# Mutating a minibinder against a Vibrio acyltransferase

A cysteine sits on a helix of the acyl-CoA N-acyltransferase from Vibrio nigripulchritudo, near a cluster of aromatic side chains and the target's N-terminal strand. A 92-residue minibinder was modelled against this site. All structures were computed, and every verdict on binding rests on a prediction rather than a measurement.

Target: MKFRLIKPEHDDFRFHCEQLKTAFANAVDPKTEFEEMRDAVQAQRASFYHLSGKGFSVRFVGQVRDKDYFVWALTGKGIIDATLKGIIPTVKACGYESITYGTYRKGMRRILSGLGFQSIQYQREAVATFHRLEV

Starting binder: MKKNYIKITVKFDDINPDDRDVVKFLLPLMFDPSLQVKLEEFFKSKGYDVYIDFTLEIGKSPKIKLTFYLKKKADKETVKKIIKEFLKELKS

Co-folded model of the target and the binder:
């Protein structure tokens, strides 16, 4: 299992951003949300990763929000293994108290519920749902 | 990318006792852009403008791989020394 930090200065940044677009497919305005995320990564307000290994390839963007690590966008193959074996243990090892996922996808909501994440309401009118786990 | 960069790769493996503290204190850079920026600024203060590829490999033990792209000649020992100095300042 390998985490690679994808930085705006690197030649493959654009390629990785294209792969991440599917995380926004069910959003109300996918282009605007993708551009907000990309701008945040370029401004170093968020970090972008490619997590790869046997049977999985996941891309995610996250933000530090005090003692909570917020996974803003996530897409790819093998999300359960990537979350259980990669993201959660590493976020815990860094000293964060919780990890929160935002998603537009019904399947992702079911996955997060099965992993013990608790649904939370961030915004009343949001199409996205949010799911938090204390670590 | 068509630039004249010197590429230096350094690795730290938690299975090696000499690397364990380095791995422990570099791990937060994985998730915190402010720490990533601070590392780059620290290298700049030592005379090196750098681009850094960061990879964490999780298997039997955590391994951190940093690939530095520099315009000015350096060697692995110099890069490792600067990393350790950075971590020493973070601990204080």
């Amino acid at each position: 299992m390998k985490f690679r930090l994808i930085k705006p200065e690197h030649d493959d940044f654009r390629f990785h951003c294209e792969q991440l677009k599917t995380a926004f497919a069910n959003a109300v305005d996918p282009k605007t949300e993708f551009e907000e995320m990309r701008d945040a990564v370029q401004a170093q307000r968020a970090s972008f990763y490619h997590l790869s290994g046997k049977g999985f390839s996941v891309r995610f963007v996250g933000q530090v929000r005090d003692k909570d690590y917020f996974v803003w966008a996530l897409t790819g193959k093998g999300i359960i293994d990537a979350t259980l074996k990669g993201i959660i243990p590493t976020v815990k090892a860094c000293g964060y108290e919780s990890i929160t996922y935002g998603t537009y996808r019904k399947g992702m909501r079911r996955i997060l519920s099965g992993l013990g994440f608790q649904s939370i309401q961030y915004q009343r009118e949001a199409v996205a749902t949010f799911h938090r786990l204390e670590v | 990318m068509k630039k004249n960069y010197i590429k230096i790769t350094v690795k730290f493996d938690d299975i090696n006792p000499d690397d364990r503290d380095v791995v422990k204190f570099l791990l937060p850079l994985m998730f915190d852009p402010s720490l990533q920026v601070k590392l780059e600024e620290f290298f700049k203060s030592k005379g090196y403008d750098v681009y850094i590829d960061f990879t964490l490999e999780i298997g039997k033990s955590p391994k951190i791989k940093l690939t530095f792209y520099l315009k000015k000649k350096a060697d692995k020992e110099t890069v490792k020394k600067i990393i350790k100095e950075f971590l020493k300042e973070l601990k204080s």

Mutations always refer to the binder. Each design was made from, and compared with, the best so far, called the parent.

## The aromatic cluster and the adjoining strand

F31I with Q36M was predicted to impair binding. Phe31, on the binder's first helix, had nestled among target Phe3, Tyr49, Phe60, Tyr69, Thr90 and Cys94. Isoleucine reached target Tyr96 but lost side-chain contact with the first three, suggesting that it filled the cluster less well. Met36, like the glutamine it replaced, only grazed the target.

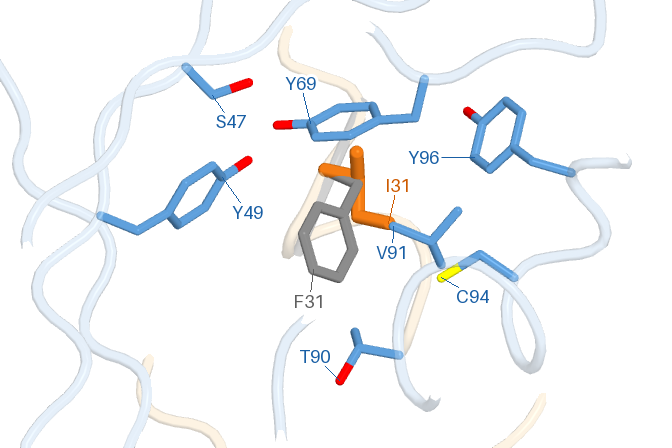
F31I near target Tyr49, Tyr69, Thr90 and Cys94, with the old side chain gray, the new one orange and target residues blue. Only one of the repeated predictions is pictured each time, with dashes for its possible hydrogen bonds; only those that persist from model to model count as bonds in the text.

Y51F with T55E outperformed the parent in silico, and both mutations were carried forward. On the binder's second strand, Tyr51 had touched target Glu9, whereas phenylalanine also lay against Lys7 and His10. Position 55 shifted from target Lys2 to Arg4, a basic neighbourhood that plausibly suits glutamate.

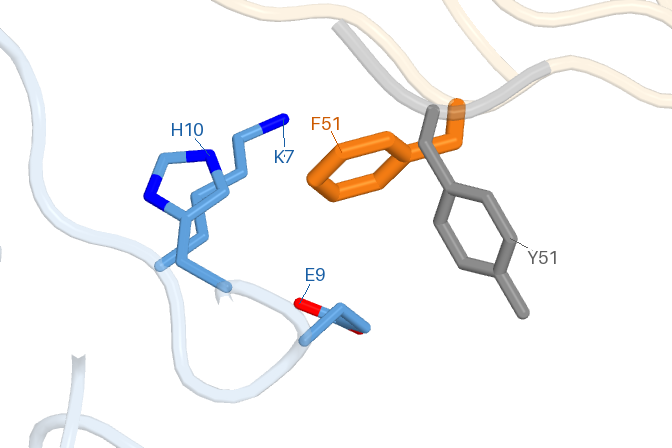
Y51F beside target Lys7, Glu9 and His10.

Predicted affinity decreased sharply with K2N and Q36K. Binder position 2 made no lasting contact either way. Lys36, on the second helix, met target Leu5 and hydrogen-bonded to Gln44, but brought its positive charge close to Lys7. That repulsion may have contributed, and binder Phe51 also lost contact with target Lys7 and His10.

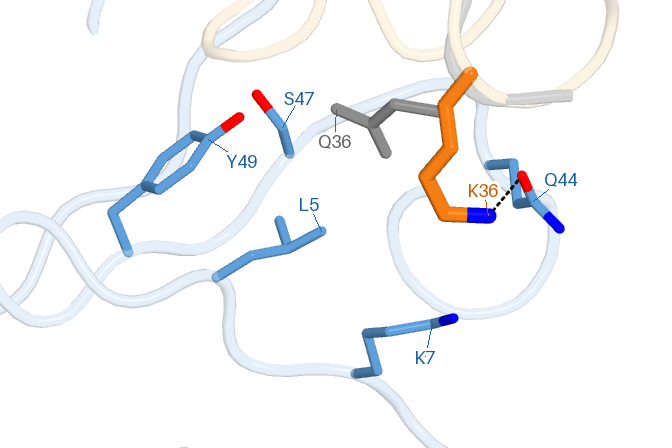
Q36K among target Leu5, Lys7 and Gln44.

F51Y with E55Q underperformed in silico. Tyr51 retained the ring's contacts and added a hydrogen bond to target His10, while Gln55 stayed against Arg4. Losing the negative charge may have mattered, as may binder Met30's lost contact with target Phe3.

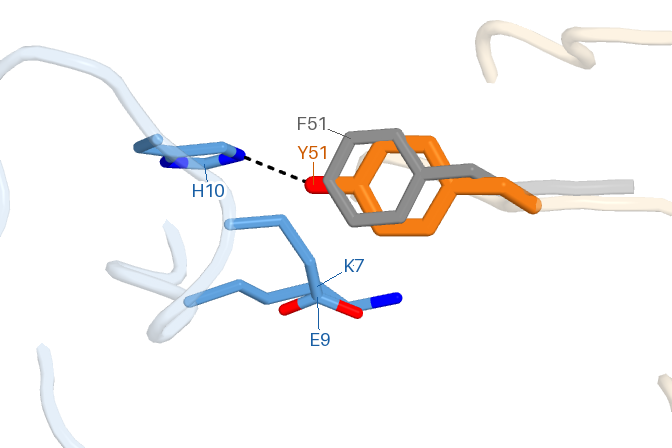
F51Y beside target Lys7, Glu9 and His10.

Together, D32Y and F51N were predicted to impair binding severely. Position 32, in a binder loop, still touched target Val64. Asn51 exchanged the ring's broad contact with target Lys7, Glu9 and His10 for a hydrogen bond to Lys7, probably a poor trade.

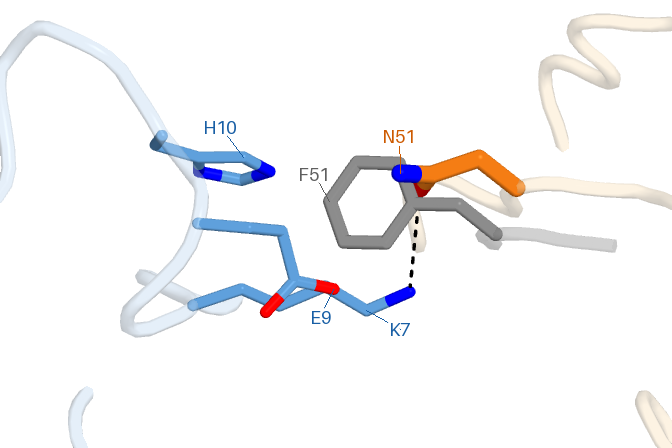
F51N beside target Lys7, Glu9 and His10.

E40D with E57I left predicted affinity essentially unchanged. The shorter Asp40, on the binder's second helix, lost the salt bridge to target Lys7, while Ile57 on the second strand settled against target Lys2. Either both effects were small or they cancelled.

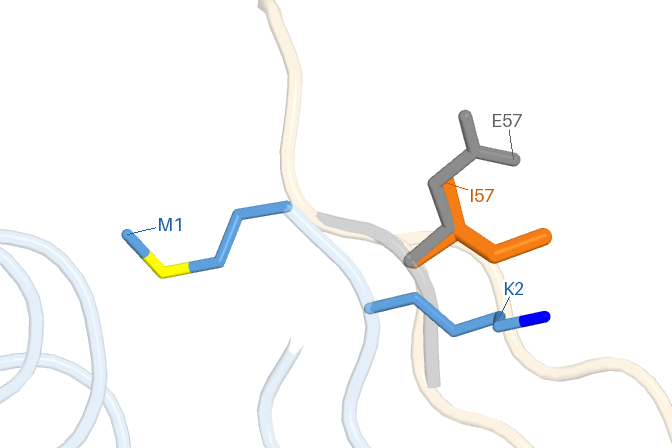
E57I beside target Met1 and Lys2.

## Contacts around the target's N-terminal strand

M30Q with L56Q caused a large decrease in predicted affinity. Binder Met30 had covered target Phe3, Arg4, Leu5 and Tyr49 from the first helix, while Leu56 met Phe3 from the second strand. Both glutamines kept the backbone hydrogen bonds but lost those side-chain contacts, and binder Leu27 left target Ala93 and Cys94. Polar amides appeared ill suited to this largely hydrophobic patch.

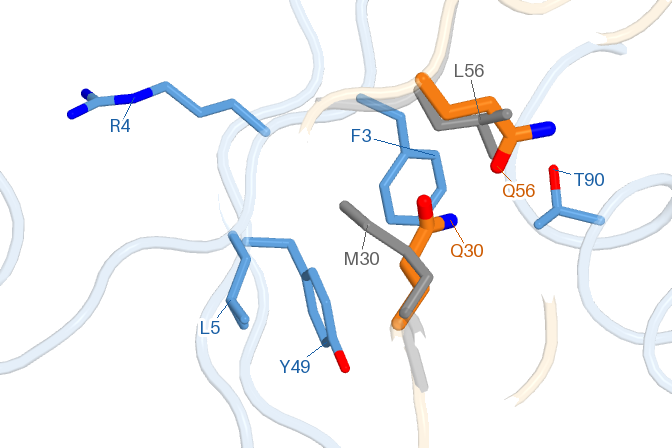
M30Q and L56Q near target Phe3, Arg4, Leu5 and Tyr49.

The design carrying L27I and F54P underperformed its parent in silico. Leu27, on the first helix, had rested against target Ala93 and Cys94, whereas isoleucine only brushed Thr90 and Cys94. Pro54 still touched target Leu5 but lost the backbone hydrogen bond to it. Proline has no amide hydrogen to donate, so it probably disrupted the strand pairing.

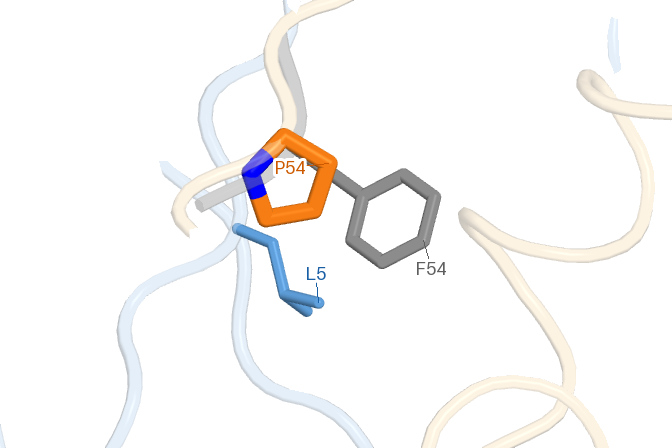
F54P beside target Leu5.

F31H with D53E was predicted to impair binding greatly. The smaller, more polar histidine gained contact with target Tyr96 and a backbone hydrogen bond to Tyr49, but lost Phe3, Phe60 and Val91. Binder Leu27 also left the target helix. On the second strand, Glu53 only skimmed target His10, which aspartate had contacted firmly, so either mutation could have contributed.

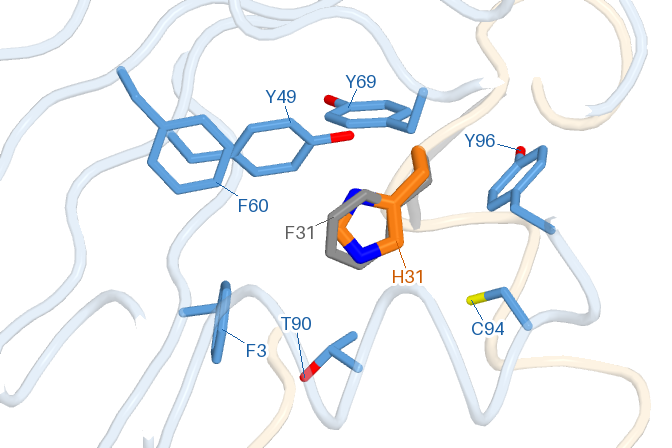
F31H among target Phe3, Phe60, Tyr69, Cys94 and Tyr96.

## The periphery and the aromatic cluster

Predicted affinity increased with K2F and K11I, and this design became the parent. Phe2, in the binder's N-terminal loop, merely grazed target Glu9, and position 11 in the first strand made no sustained target contact before or after. The contacts did not explain the gain.

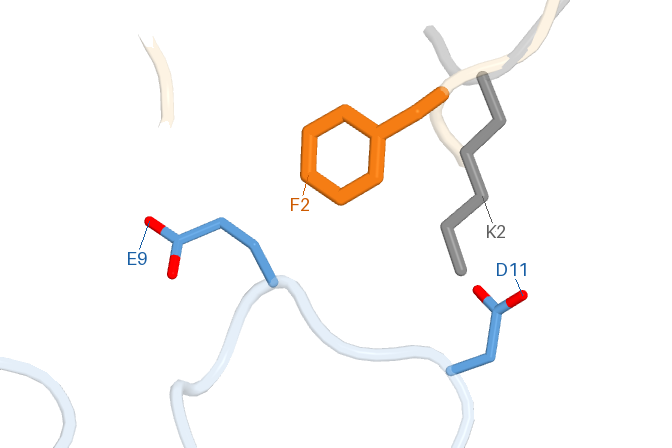
K2F near target Glu9 and Asp11.

I15K with P28I performed about as well as the parent in silico. Loop position 15 stayed clear of the target, and Ile28 on the first helix touched target Cys94 as proline had. Binder Phe2 and Tyr69 picked up contacts with target His10, without evident benefit.

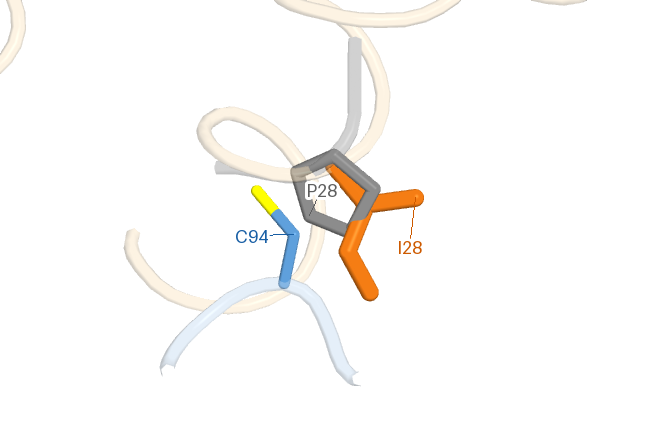
P28I beside target Cys94.

With F31V and E55D, predicted affinity decreased steeply. Valine touched target Tyr69, Cys94 and Tyr96 but gave up Phe3, Tyr49, Phe60 and Thr90. Asp55 kept the negative charge but lost close contact with target Arg4. Both side chains were probably too short for their sites.

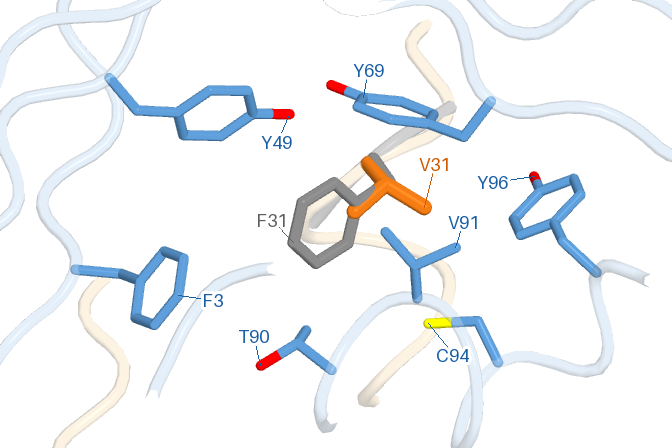
F31V among target Phe3, Tyr49, Tyr69, Thr90 and Cys94.

## Where the binder meets the target helix

F2K with I58H was predicted to impair binding. The restored Lys2 formed a salt bridge with target Asp11. His58, on the second strand, kept the contacts with target Met1 and Phe3, touched Pro89, and hydrogen-bonded to Thr90 and the Lys85 backbone. The added contacts did not account for the decline, although partly burying polar groups may have carried a cost.

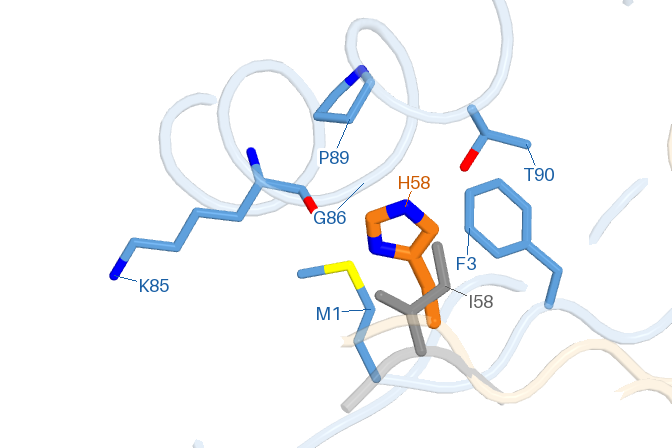
I58H among target Met1, Phe3, Lys85, Pro89 and Thr90.

L27I with L70F outperformed the parent in silico, and both were retained. Ile27 again traded firm contact with target Ala93 and Cys94 for a glancing one with Thr90 and Cys94, and binder Phe31 lost target Phe60. Position 70, in the third strand, stayed off the interface, so the contacts offered no explanation. The result did make F54P the likelier cause of the earlier loss that included L27I.

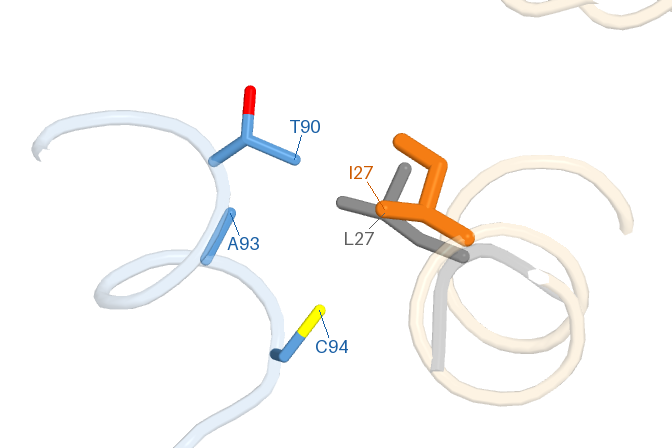
L27I beside target Thr90, Ala93 and Cys94.

Combining I8V with P28I decreased predicted affinity. Position 8, in the first strand, had no persistent target contact, and Ile28 still met target Cys94, but binder Glu55 lost target Arg4. Because P28I had earlier appeared in a neutral pair, an indirect effect of the smaller Val8 on the binder's fold was plausible.

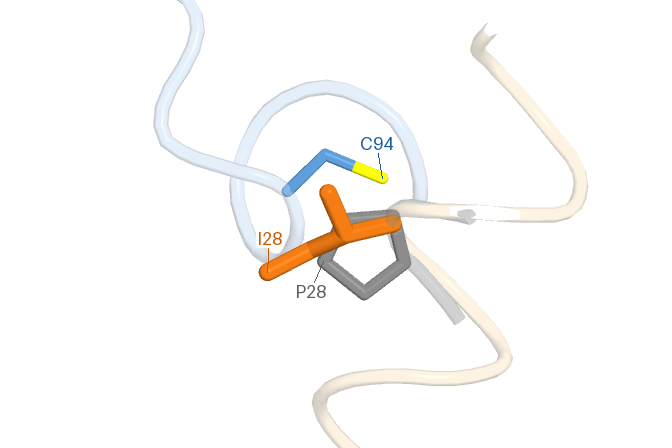
P28I next to target Cys94.

D32N with I58V made no appreciable difference in silico. Asn32 preserved the contact with target Val64. Val58 kept the backbone hydrogen bond to target Met1 and lay against Met1 and Phe3, consistent with room for either branched hydrophobic residue.

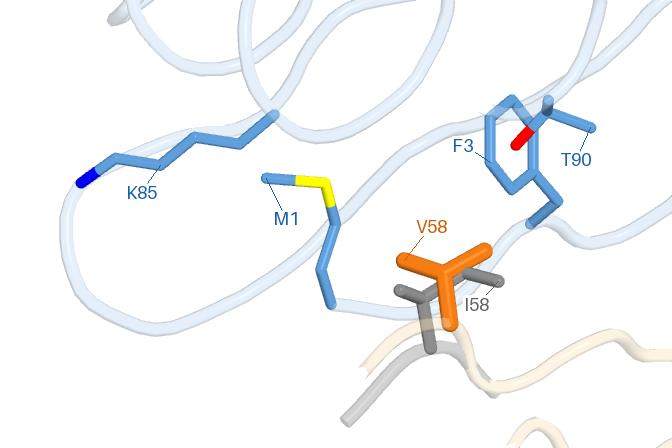
I58V near target Met1, Phe3 and Thr90.

## The resulting interface

The best design carried K2F, K11I, L27I, Y51F, T55E and L70F. It far outperformed the starting binder in silico, with a confidently predicted interface.

Final binder: MFKNYIKITVIFDDINPDDRDVVKFLIPLMFDPSLQVKLEEFFKSKGYDVFIDFELEIGKSPKIKLTFYFKKKADKETVKKIIKEFLKELKS

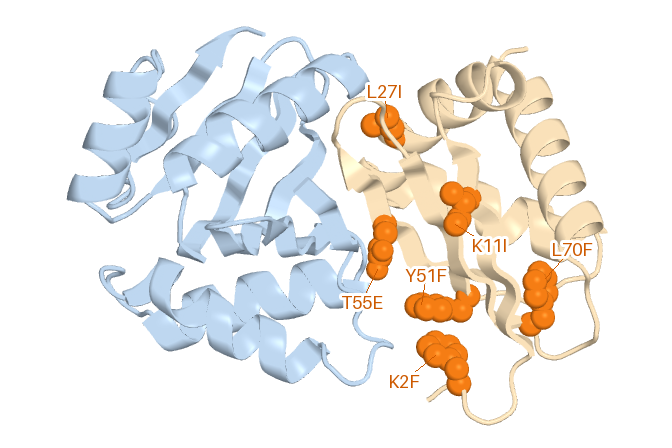
The final complex, with the target pale blue, the binder pale orange and side chains that differ from the start as orange spheres.

The predictions favored two anchors, although paired mutations left individual contributions uncertain. The first was hydrophobic: binder Phe31 among target Phe3, Tyr49, Tyr69, Thr90 and Cys94, supported by Met30 and Leu56 against Phe3. The second was a strand pairing, in which binder positions 54, 56 and 58 made backbone hydrogen bonds to target Leu5, Phe3 and Met1. Alongside it, the preferred designs placed phenylalanine at 51 against the target's Lys7–His10 loop, aspartate at 53 by His10, glutamate at 55 by Lys2 and Arg4, and isoleucine or valine at 58.

The predictions argued against smaller or more polar residues at binder position 31, glutamines at 30 and 56, asparagine at 51, proline in the paired strand, and positive charge near target Lys7. New hydrogen bonds or salt bridges were not enough to raise predicted affinity, and the favored designs kept both the hydrophobic anchor and the backbone pairing.